# Nanobody variants against a pseudouridine synthase

The target is a pseudouridine synthase RsuA/RluA-like domain-containing protein from Verrucomicrobiota.

Target sequence: MLNNNEAPLVVLEDFLSWILFEDNDLLVLDKPAWLVCHPSKNGPWSSLVGVTKEYLGVDSIHLVSRLDRETSGVVMLAKHRKAASFWQKGVEQRNVRRQYLAILKGEMTEESEISTFIGNDPDSKVFVKQRVTQESRKSQKAITCFEPLKFGNGHTFCRVTTKTGRKHQIRVHANYIGHEIIGDKLYGSSDSYYLSFCQGGWSDKWIKELGMKRQALHGNKLAHQENGQNFSAPLPSDMKEYLKKSVGWQPKEVEEVIKGAGQELSCR

Starting nanobody: QLQLVESGGGLVQAGGSMRLSCAASGTGIVSGIGWHRQAPGKQRELVAKIFGDKTNYDDSVKGRFTISRDNTKNTVYLQMNSLKVEDTAVYYCAAEDYDTDDFEYWGQGTQVTVSS

Predicted complex (target, then binder):
């Protein structure tokens, strides 16, 4: 299990298994949890961009989409500026859609679209923490759609789509609507898990309250609506095991709902 | 609101020692704290980092510089020994974002000048 401040050192065999798609323009990866996207000071084999540069033998590459350290799923890298510009323009024009799968605390029975402003939380001891706030020069509009796919036993397996990509957006909105993401150390009842984790790493006694060692959030789809390109990453085993063993859903039910989650990208 | 204030810089002879302090006010220090330096005409570079109980150093200062933390004073220190003229720079402390490894919050900097 990874420590609080150490990015995993990537083994080439593992990196190759993460490749979802590669052509002259793009490299698309299924990022494992715990690995940061952009370069860190721990060397090239400690970040997704760093390893990609080593794999391709290049000095630069363009990170088009990124995920937080503890979030798994689809990450897109553009091999040249023209490809990067195309996808960045697509994001600006809302032609790029991103879908996530999340395990939420509590039973959410109806879909919802949350449209708020998000900015820094000045009342938190955690200086990176965000919150829903009023419109200002220091806040940004954030739009998140939650679609419950299955709920029960105090949990919801949720499809989440975003129209914006603000810092911690899905985590902030999930907490805001009273359905925090399982395993989230920062957005929930207390900042103390995040603070303690950053200082001394994981404590096994936390599993009863957090449920998982990392946030149960997975970027499972990224698509360009005009050119038809789409990329998918399967739900990782730790989230599947949580649904089966901790939530107690039957394996057949879990597999059925996961298949259903592969449907159209949409949120009304 | 997190504020980082560096102190302890100044003029020192080569071979000498100096300790820099980075005091955090407002909220506590949560993620990694790094000391960076920028020499004239050069890019800012990470010199030393502390996160929890773990430390990392740039090769150019390893064995000469020591980073440490006093949680009771909410302060991070950089002890600099065996100083060289090439250590002359503005030294900054910055707080690291756990989710991205980016240094997002920076102090104003303190000048260290090593004379021959």
């Amino acid at each position: 299990m990874l420590n609080n401040n150490e990015a995993p050192l990537v083994v080439l065999e593992d990196f190759l298994s993460w490749i979802l798609f590669e052509d002259n323009d793009l490299l698309v990866l299924d990022k494992p949890a715990w690995l940061v996207c952009h370069p860190s000071k721990n060397g090239p084999w400690s970040s997704l961009v760093g390893v990609t540069k080593e794999y391709l033998g290049v000095d630069s590459i363009h990170l088009v989409s990124r995920l937080d350290r503890e979030t798994s799923g689809v990450v897109m890298l553009a091999k040249h500026r023209k490809a990067a510009s195309f996808w960045q323009k697509g994001v600006e024009q809302r032609n790029v859609r991103r879908q996530y799968l999340a395990i939420l605390k509590g039973e959410m029975t109806e879909e919802s679209e949350i449209s708020t402003f998000i900015g820094n939380d000045p009342d938190s001891k955690v200086f990176v923490k965000q919150r829903v706030t009023q419109e200002s020069r220091k806040s940004q509009k954030a739009i998140t759609c939650f679609e419950p796919l299955k709920f029960g036993n105090g949990h919801t397996f949720c499809r989440v789509t975003t129209k914006t990509g603000r810092k911690h957006q899905i985590r902030v909105h999930a907490n805001y609507i009273g359905h925090e993401i399982i395993g989230d150390k920062l957005y929930g009842s207390s900042d103390s898990y995040y603070l303690s984790f950053c200082q001394g790493g994981w404590s096994d006694k936390w599993i009863k309250e957090l449920g998982m060692k990392r946030q149960a959030l997975h970027g499972n789809k990224l698509a360009h609506q005009e050119n038809g390109q789409n990329f998918s990453a399967p739900l990782p085993s730790d989230m599947k095991e949580y649904l089966k063993k901790s939530v107690g859903w039957q394996p057949k039910e879990v597999e059925e709902v996961i298949k259903g989650a592969g449907q159209e990208l949409s949120c009304r | 609101q997190l504020q980082l204030v560096e102190s302890g810089g100044g003029l020192v002879q080569a071979g000498g020692s100096m300790r820099l302090s980075c005091a955090a006010s407002g909220t506590g220090i949560v993620s990694g704290i790094g000391w960076h330096r920028q020499a004239p005409g050069k890019q800012r570079e990470l010199v030393a980092k502390i996160f929890g109980d773990k430390t990392n150093y740039d090769d150019s200062v390893k064995g000469r510089f020591t980073i440490s933390r006093d949680n009771t004073k909410n302060t991070v220190y950089l002890q600099m020994n065996s100083l060289k003229v090439e250590d002359t720079a503005v030294y900054y402390c910055a707080a690291e974002d756990y989710d991205t490894d980016d240094f997002e919050y920076w102090g104003q900097g303190t000048q260290v000048t090593v004379s021959s």

All structures and binding effects here are computed rather than measured.

## Tyr98 to Thr

Problem: In the starting nanobody, our current lead, CDR3's Tyr98 hydrogen-bonds to target Arg69 and Glu70 and nestles against target Tyr194, Phe197 and Cys198. Does Thr improve the fit?

Solution: No, predicted binding worsens sharply, and no reliable pose emerges. Thr is probably too short to span this site.

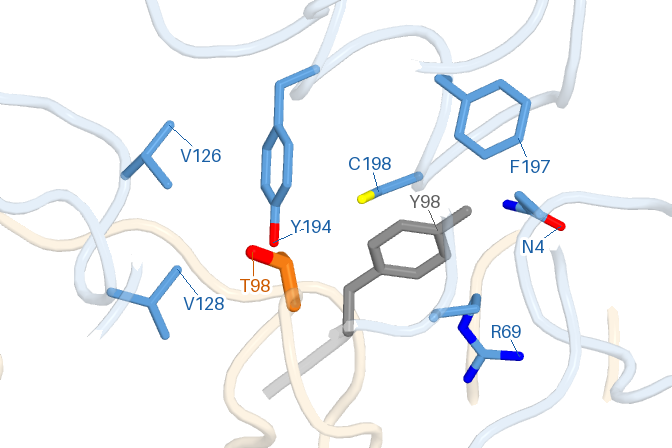
Tyr98 to Thr, overlaid on the earlier pose, with the old side chain gray, the new one orange and target residues, including Arg69 and Phe197, blue. These views use one predicted model apiece and draw its polar contacts as dashes; only those that persist from model to model count as bonds in the text.

## Thr27 to Ala

Problem: Thr27 in CDR1 grazes target Ser124 and Lys125. Does the Ala variant bind better or worse?

Solution: Neither; predicted binding is about the same, so Thr stays. Ala meets target Phe127 while binder Tyr98 loses touch with target Cys198, apparently an even trade.

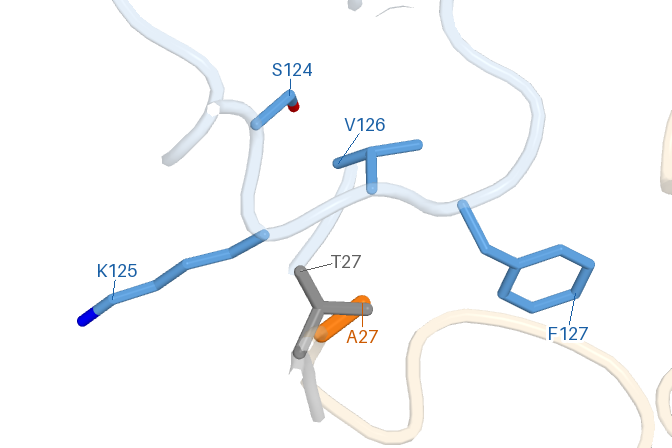
Thr27 to Ala, beside target Ser124, Lys125 and Phe127.

## Lys54 to Val, Ala95 to Phe, Tyr98 to Lys

Problem: CDR2's Lys54 touches target Glu6, CDR3's Ala95 touches target Phe127, and Tyr98 bonds to target Arg69 and Glu70. Is there a penalty for these replacements?

Solution: Yes, a large predicted one, with no dependable pose. Losing Tyr98 could be enough, but the effects cannot be separated.

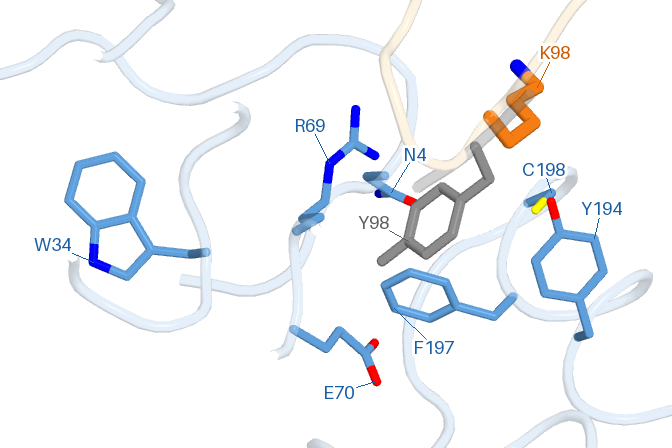
Tyr98 to Lys, among target Arg69, Glu70 and Phe197.

## Tyr98 to Phe

Problem: Binder Tyr98 rests against target Phe197 and hydrogen-bonds to target Glu70. Does Phe, the same ring without the hydroxyl, enhance binding?

Solution: No, predicted binding falls steeply, and the pose is uncertain. A ring alone seems insufficient, probably because the hydroxyl supplies the bond to Glu70.

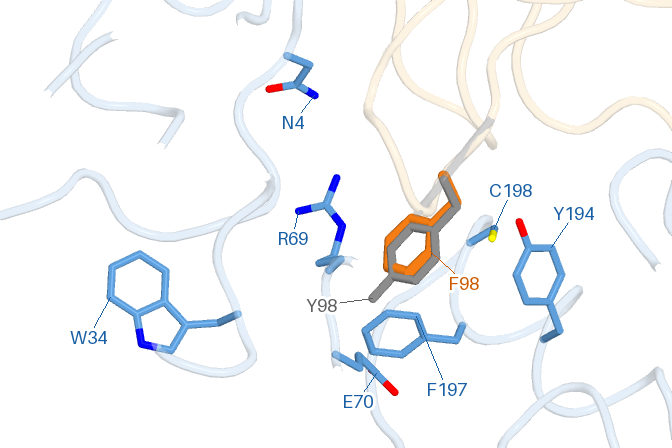
Tyr98 to Phe, among target Glu70, Tyr194 and Phe197.

## Glu96 to Leu

Problem: Glu96 in CDR3 only brushes target Phe127. Does Leu make the binder stick better?

Solution: Yes, predicted binding improves, and this variant becomes the current lead. Leu makes equally little contact, so the contacts do not explain the gain. Removing a charge from a very acidic loop may help.

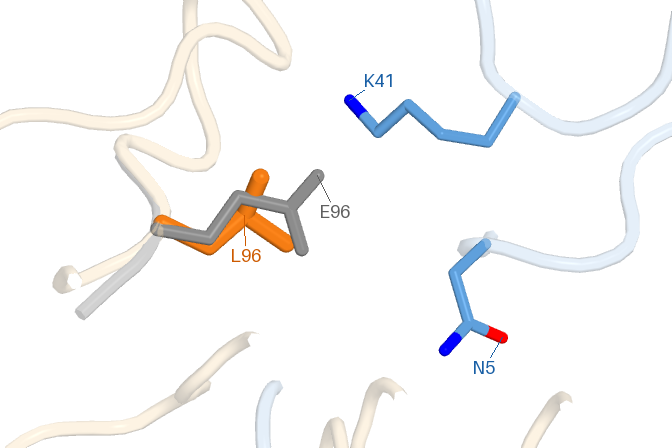
Glu96 to Leu, with target Asn5 and Lys41.

## Ser31 to Thr, Leu96 to Arg, Tyr105 to Phe

Problem: CDR1's Ser31 touches target Cys198. In CDR3, Leu96 skims target Phe127 and Tyr105 leans on it. Would these replacements be a step backward?

Solution: No, the prediction is more like standing still, and none is kept. Thr31 and Phe105 retain the same partners. Arg96 hydrogen-bonds to the backbone of target Asn5 but approaches positively charged target Arg69, so gains and costs may cancel.

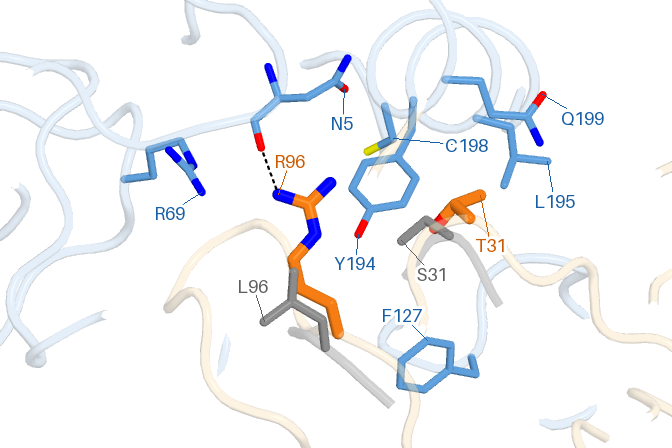
Ser31 to Thr and Leu96 to Arg, with target Asn5, Arg69 and Cys198.

## Asp101 to Tyr

Problem: CDR3's Asp101 touches target Val36, hydrogen-bonds to target Ser40 and forms a salt bridge with target Arg69. Does Tyr improve complementarity?

Solution: No, modelled binding is far worse, without a trustworthy pose. A bulky neutral ring cannot form the salt bridge and may crowd the site.

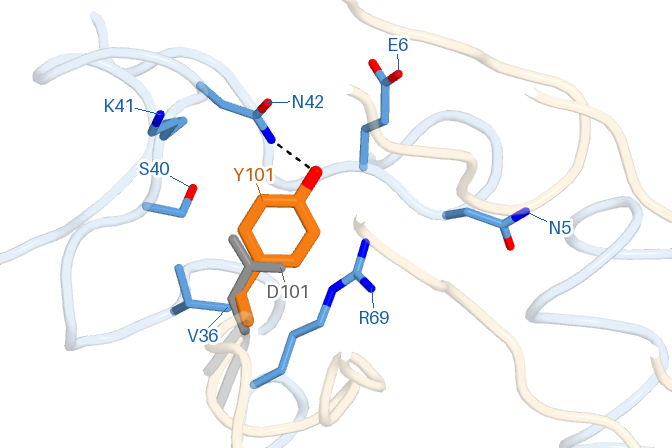
Asp101 to Tyr, near target Val36, Ser40 and Arg69.

## Gly52 to Leu, Asp53 to Thr, Tyr105 to Trp

Problem: In CDR2, Gly52 shares a backbone hydrogen bond with target Cys198, and Asp53 grazes target Gln199. Binder Tyr105 lies against target Phe127. Is this variant better or worse?

Solution: Better; predicted binding improves, and all three replacements join the current lead. Leu52 contacts target Phe197 and Cys198, Thr53 meets target Gly200, and Trp105 reaches target Val128. Added nonpolar contact probably helps, though no single replacement can take the credit.

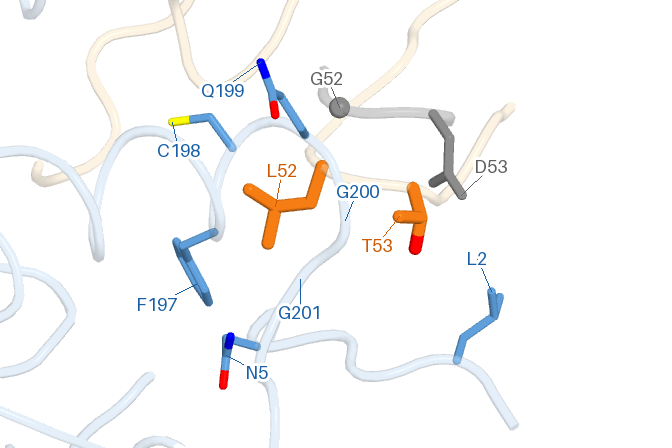
Gly52 to Leu and Asp53 to Thr, beside target Phe197, Cys198 and Gly200.

## Leu52 to Pro, Asp99 to Thr, Asp101 to Ser

Problem: Binder Leu52 sits against target Phe197 and Cys198, while CDR3's Asp99 and Asp101 form salt bridges with target Arg171 and Arg69, respectively. Do these replacements cost anything?

Solution: Yes, the predicted penalty is heavy, and the binder cannot be placed reliably. Losing both charges is a plausible cause, though Pro might also distort CDR2.

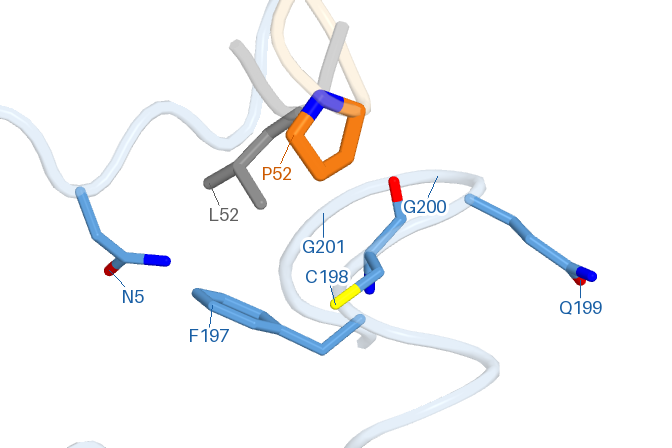
Leu52 to Pro, overlaid on the earlier pose, beside target Phe197 and Cys198.

## Asp102 to Glu

Problem: In the current lead, CDR3's Asp102 makes only glancing contact with target His38 and Lys41. Does Glu enhance binding?

Solution: No, predicted binding is essentially unaltered, so Asp stays. The longer side chain forms a salt bridge with target Arg66, a benefit perhaps offset by its greater flexibility.

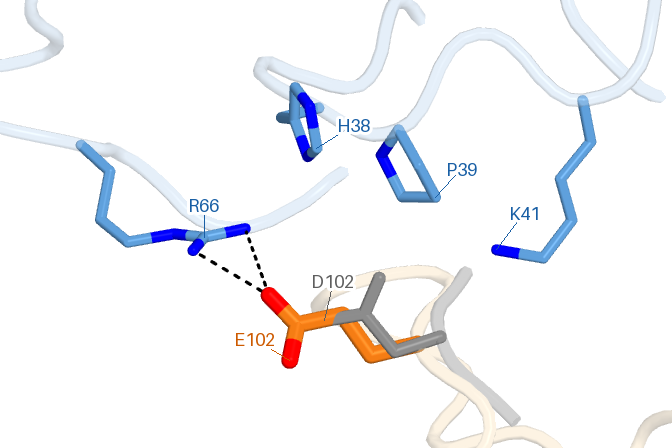
Asp102 to Glu, with target His38, Lys41 and Arg66.

## Val30 to Met, Lys54 to Asn, Asp101 to Ile

Problem: CDR1's Val30 contacts target Phe127, and Lys54 brushes target Glu6. Binder Asp101, also near Glu6, touches target Val36 and pairs with target Arg69. Does this variant hold on better?

Solution: No, predicted binding is much worse. Met30 keeps the Phe127 contact, and Asn54 hydrogen-bonds to Glu6. Ile101 touches Val36 and Arg69 but forms no salt bridge, the likeliest cause among the three replacements.

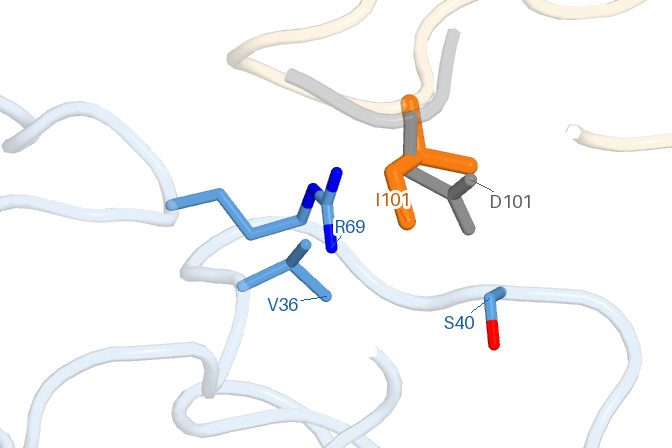
Asp101 to Ile, near target Val36, Ser40 and Arg69.

## Asp99 to Glu

Problem: Binder Asp99 lies beside target Asp68, hydrogen-bonds to the target's His168 and Arg69 backbone, and pairs with target Arg171. Would Glu be a setback?

Solution: Yes, predicted binding worsens. Glu keeps the salt bridge but loses the His168 bond and sits near both Asp68 and Glu70 of the target. The extra length seems to misplace its charge.

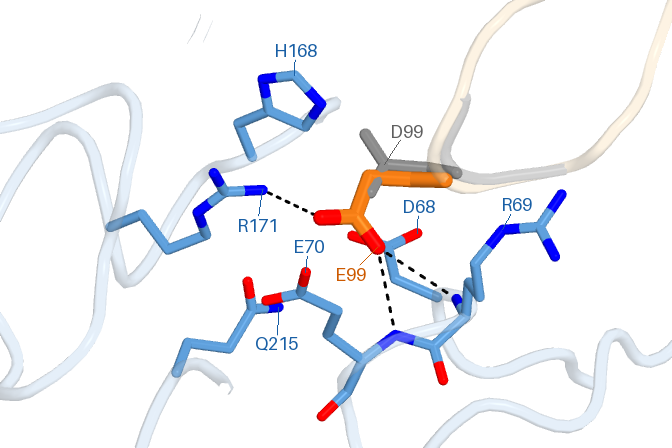
Asp99 to Glu, among target Asp68, Glu70, His168 and Arg171.

## Ser31 to Pro

Problem: Binder Ser31 now only skims target Tyr194 and Cys198. Does Pro improve the interface?

Solution: Yes, predicted binding improves greatly, and Pro31 enters the current lead. It presses against Cys198, while binder Thr27 and Gly28 gain hydrogen bonds to the backbone of target Lys125. Proline restricts the backbone and may hold CDR1 in a shape that suits those bonds.

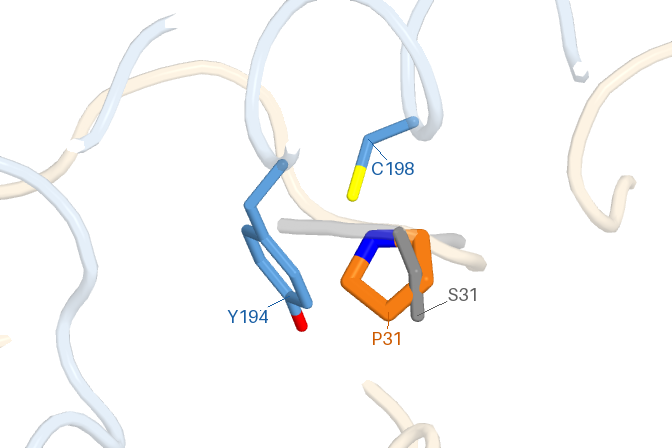
Ser31 to Pro, beside target Tyr194 and Cys198.

## Thr27 to Ile

Problem: Binder Thr27 now bonds to the backbone of target Lys125 and touches target Phe127. Does Ile bind better or worse?

Solution: Worse; predicted binding drops. Ile keeps the Phe127 contact but has no hydroxyl for the hydrogen bond. Ala is probably tolerated in the starting design because that bond is absent there.

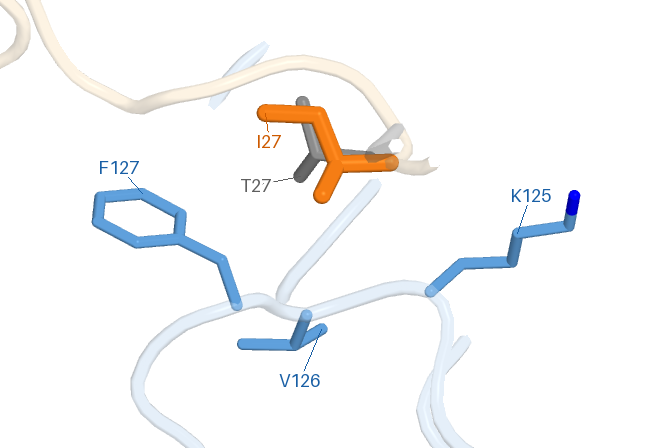
Thr27 to Ile, beside target Lys125 and Phe127.

## Gly28 to Arg, Asp101 to Glu, Phe103 to Leu

Problem: Binder Gly28 bonds to the backbone of target Lys125, Asp101 engages target Val36, Ser40 and Arg69, and CDR3's Phe103 grazes target Lys41. Is there a binding penalty here?

Solution: Yes, a large one is predicted. Arg28 bonds to the backbone of target Pro122 and Ser124, but binder Thr27 loses its contacts. Glu101 keeps the salt bridge without the Ser40 bond, and Leu103 remains peripheral. Either the CDR1 rearrangement or the longer acid could be responsible.

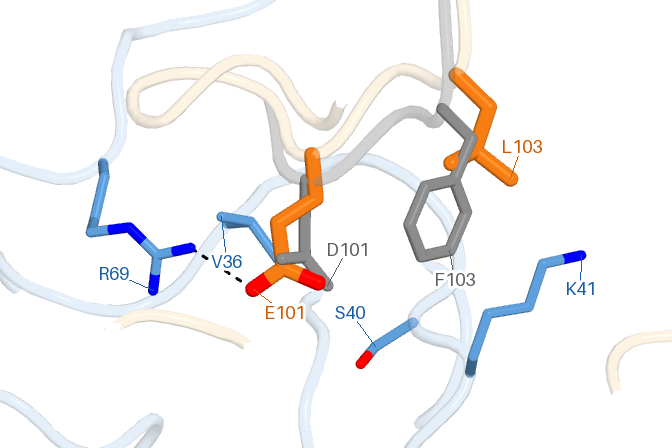
Asp101 to Glu and Phe103 to Leu, with target Ser40, Lys41 and Arg69.

## What this target wants from a binder

The best design combines Ser31 to Pro, Gly52 to Leu, Asp53 to Thr, Glu96 to Leu and Tyr105 to Trp. It is predicted to bind far better than the start, with a confidently modelled interface.

Final sequence: QLQLVESGGGLVQAGGSMRLSCAASGTGIVPGIGWHRQAPGKQRELVAKIFLTKTNYDDSVKGRFTISRDNTKNTVYLQMNSLKVEDTAVYYCAALDYDTDDFEWWGQGTQVTVSS

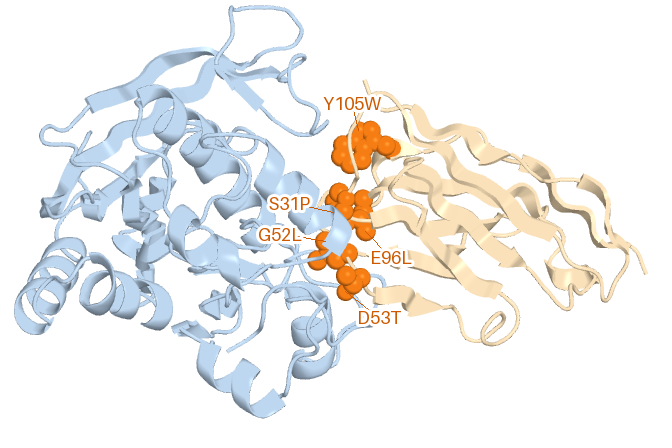
The final complex, with the target pale blue, the binder pale orange and side chains that differ from the start as orange spheres.

The predictions favor a precise polar core in CDR3: Tyr98 reaching target Glu70, and short acids at 99 and 101 facing target Arg171 and Arg69. Around it, they favor rigid Pro31 against target Cys198, with Thr27 and Gly28 bonding to the backbone of target Lys125. Leu is preferred over Glu at binder position 96, and Leu52, Thr53 and Trp105 help as a group. Position 102 accepts either acid.

The predictions argue against removing Tyr98's hydroxyl or ring, lengthening Asp99, or giving up Thr27's hydrogen bond once it forms. Every variant that replaces Asp101 also fares far worse, although only Tyr is tested there alone.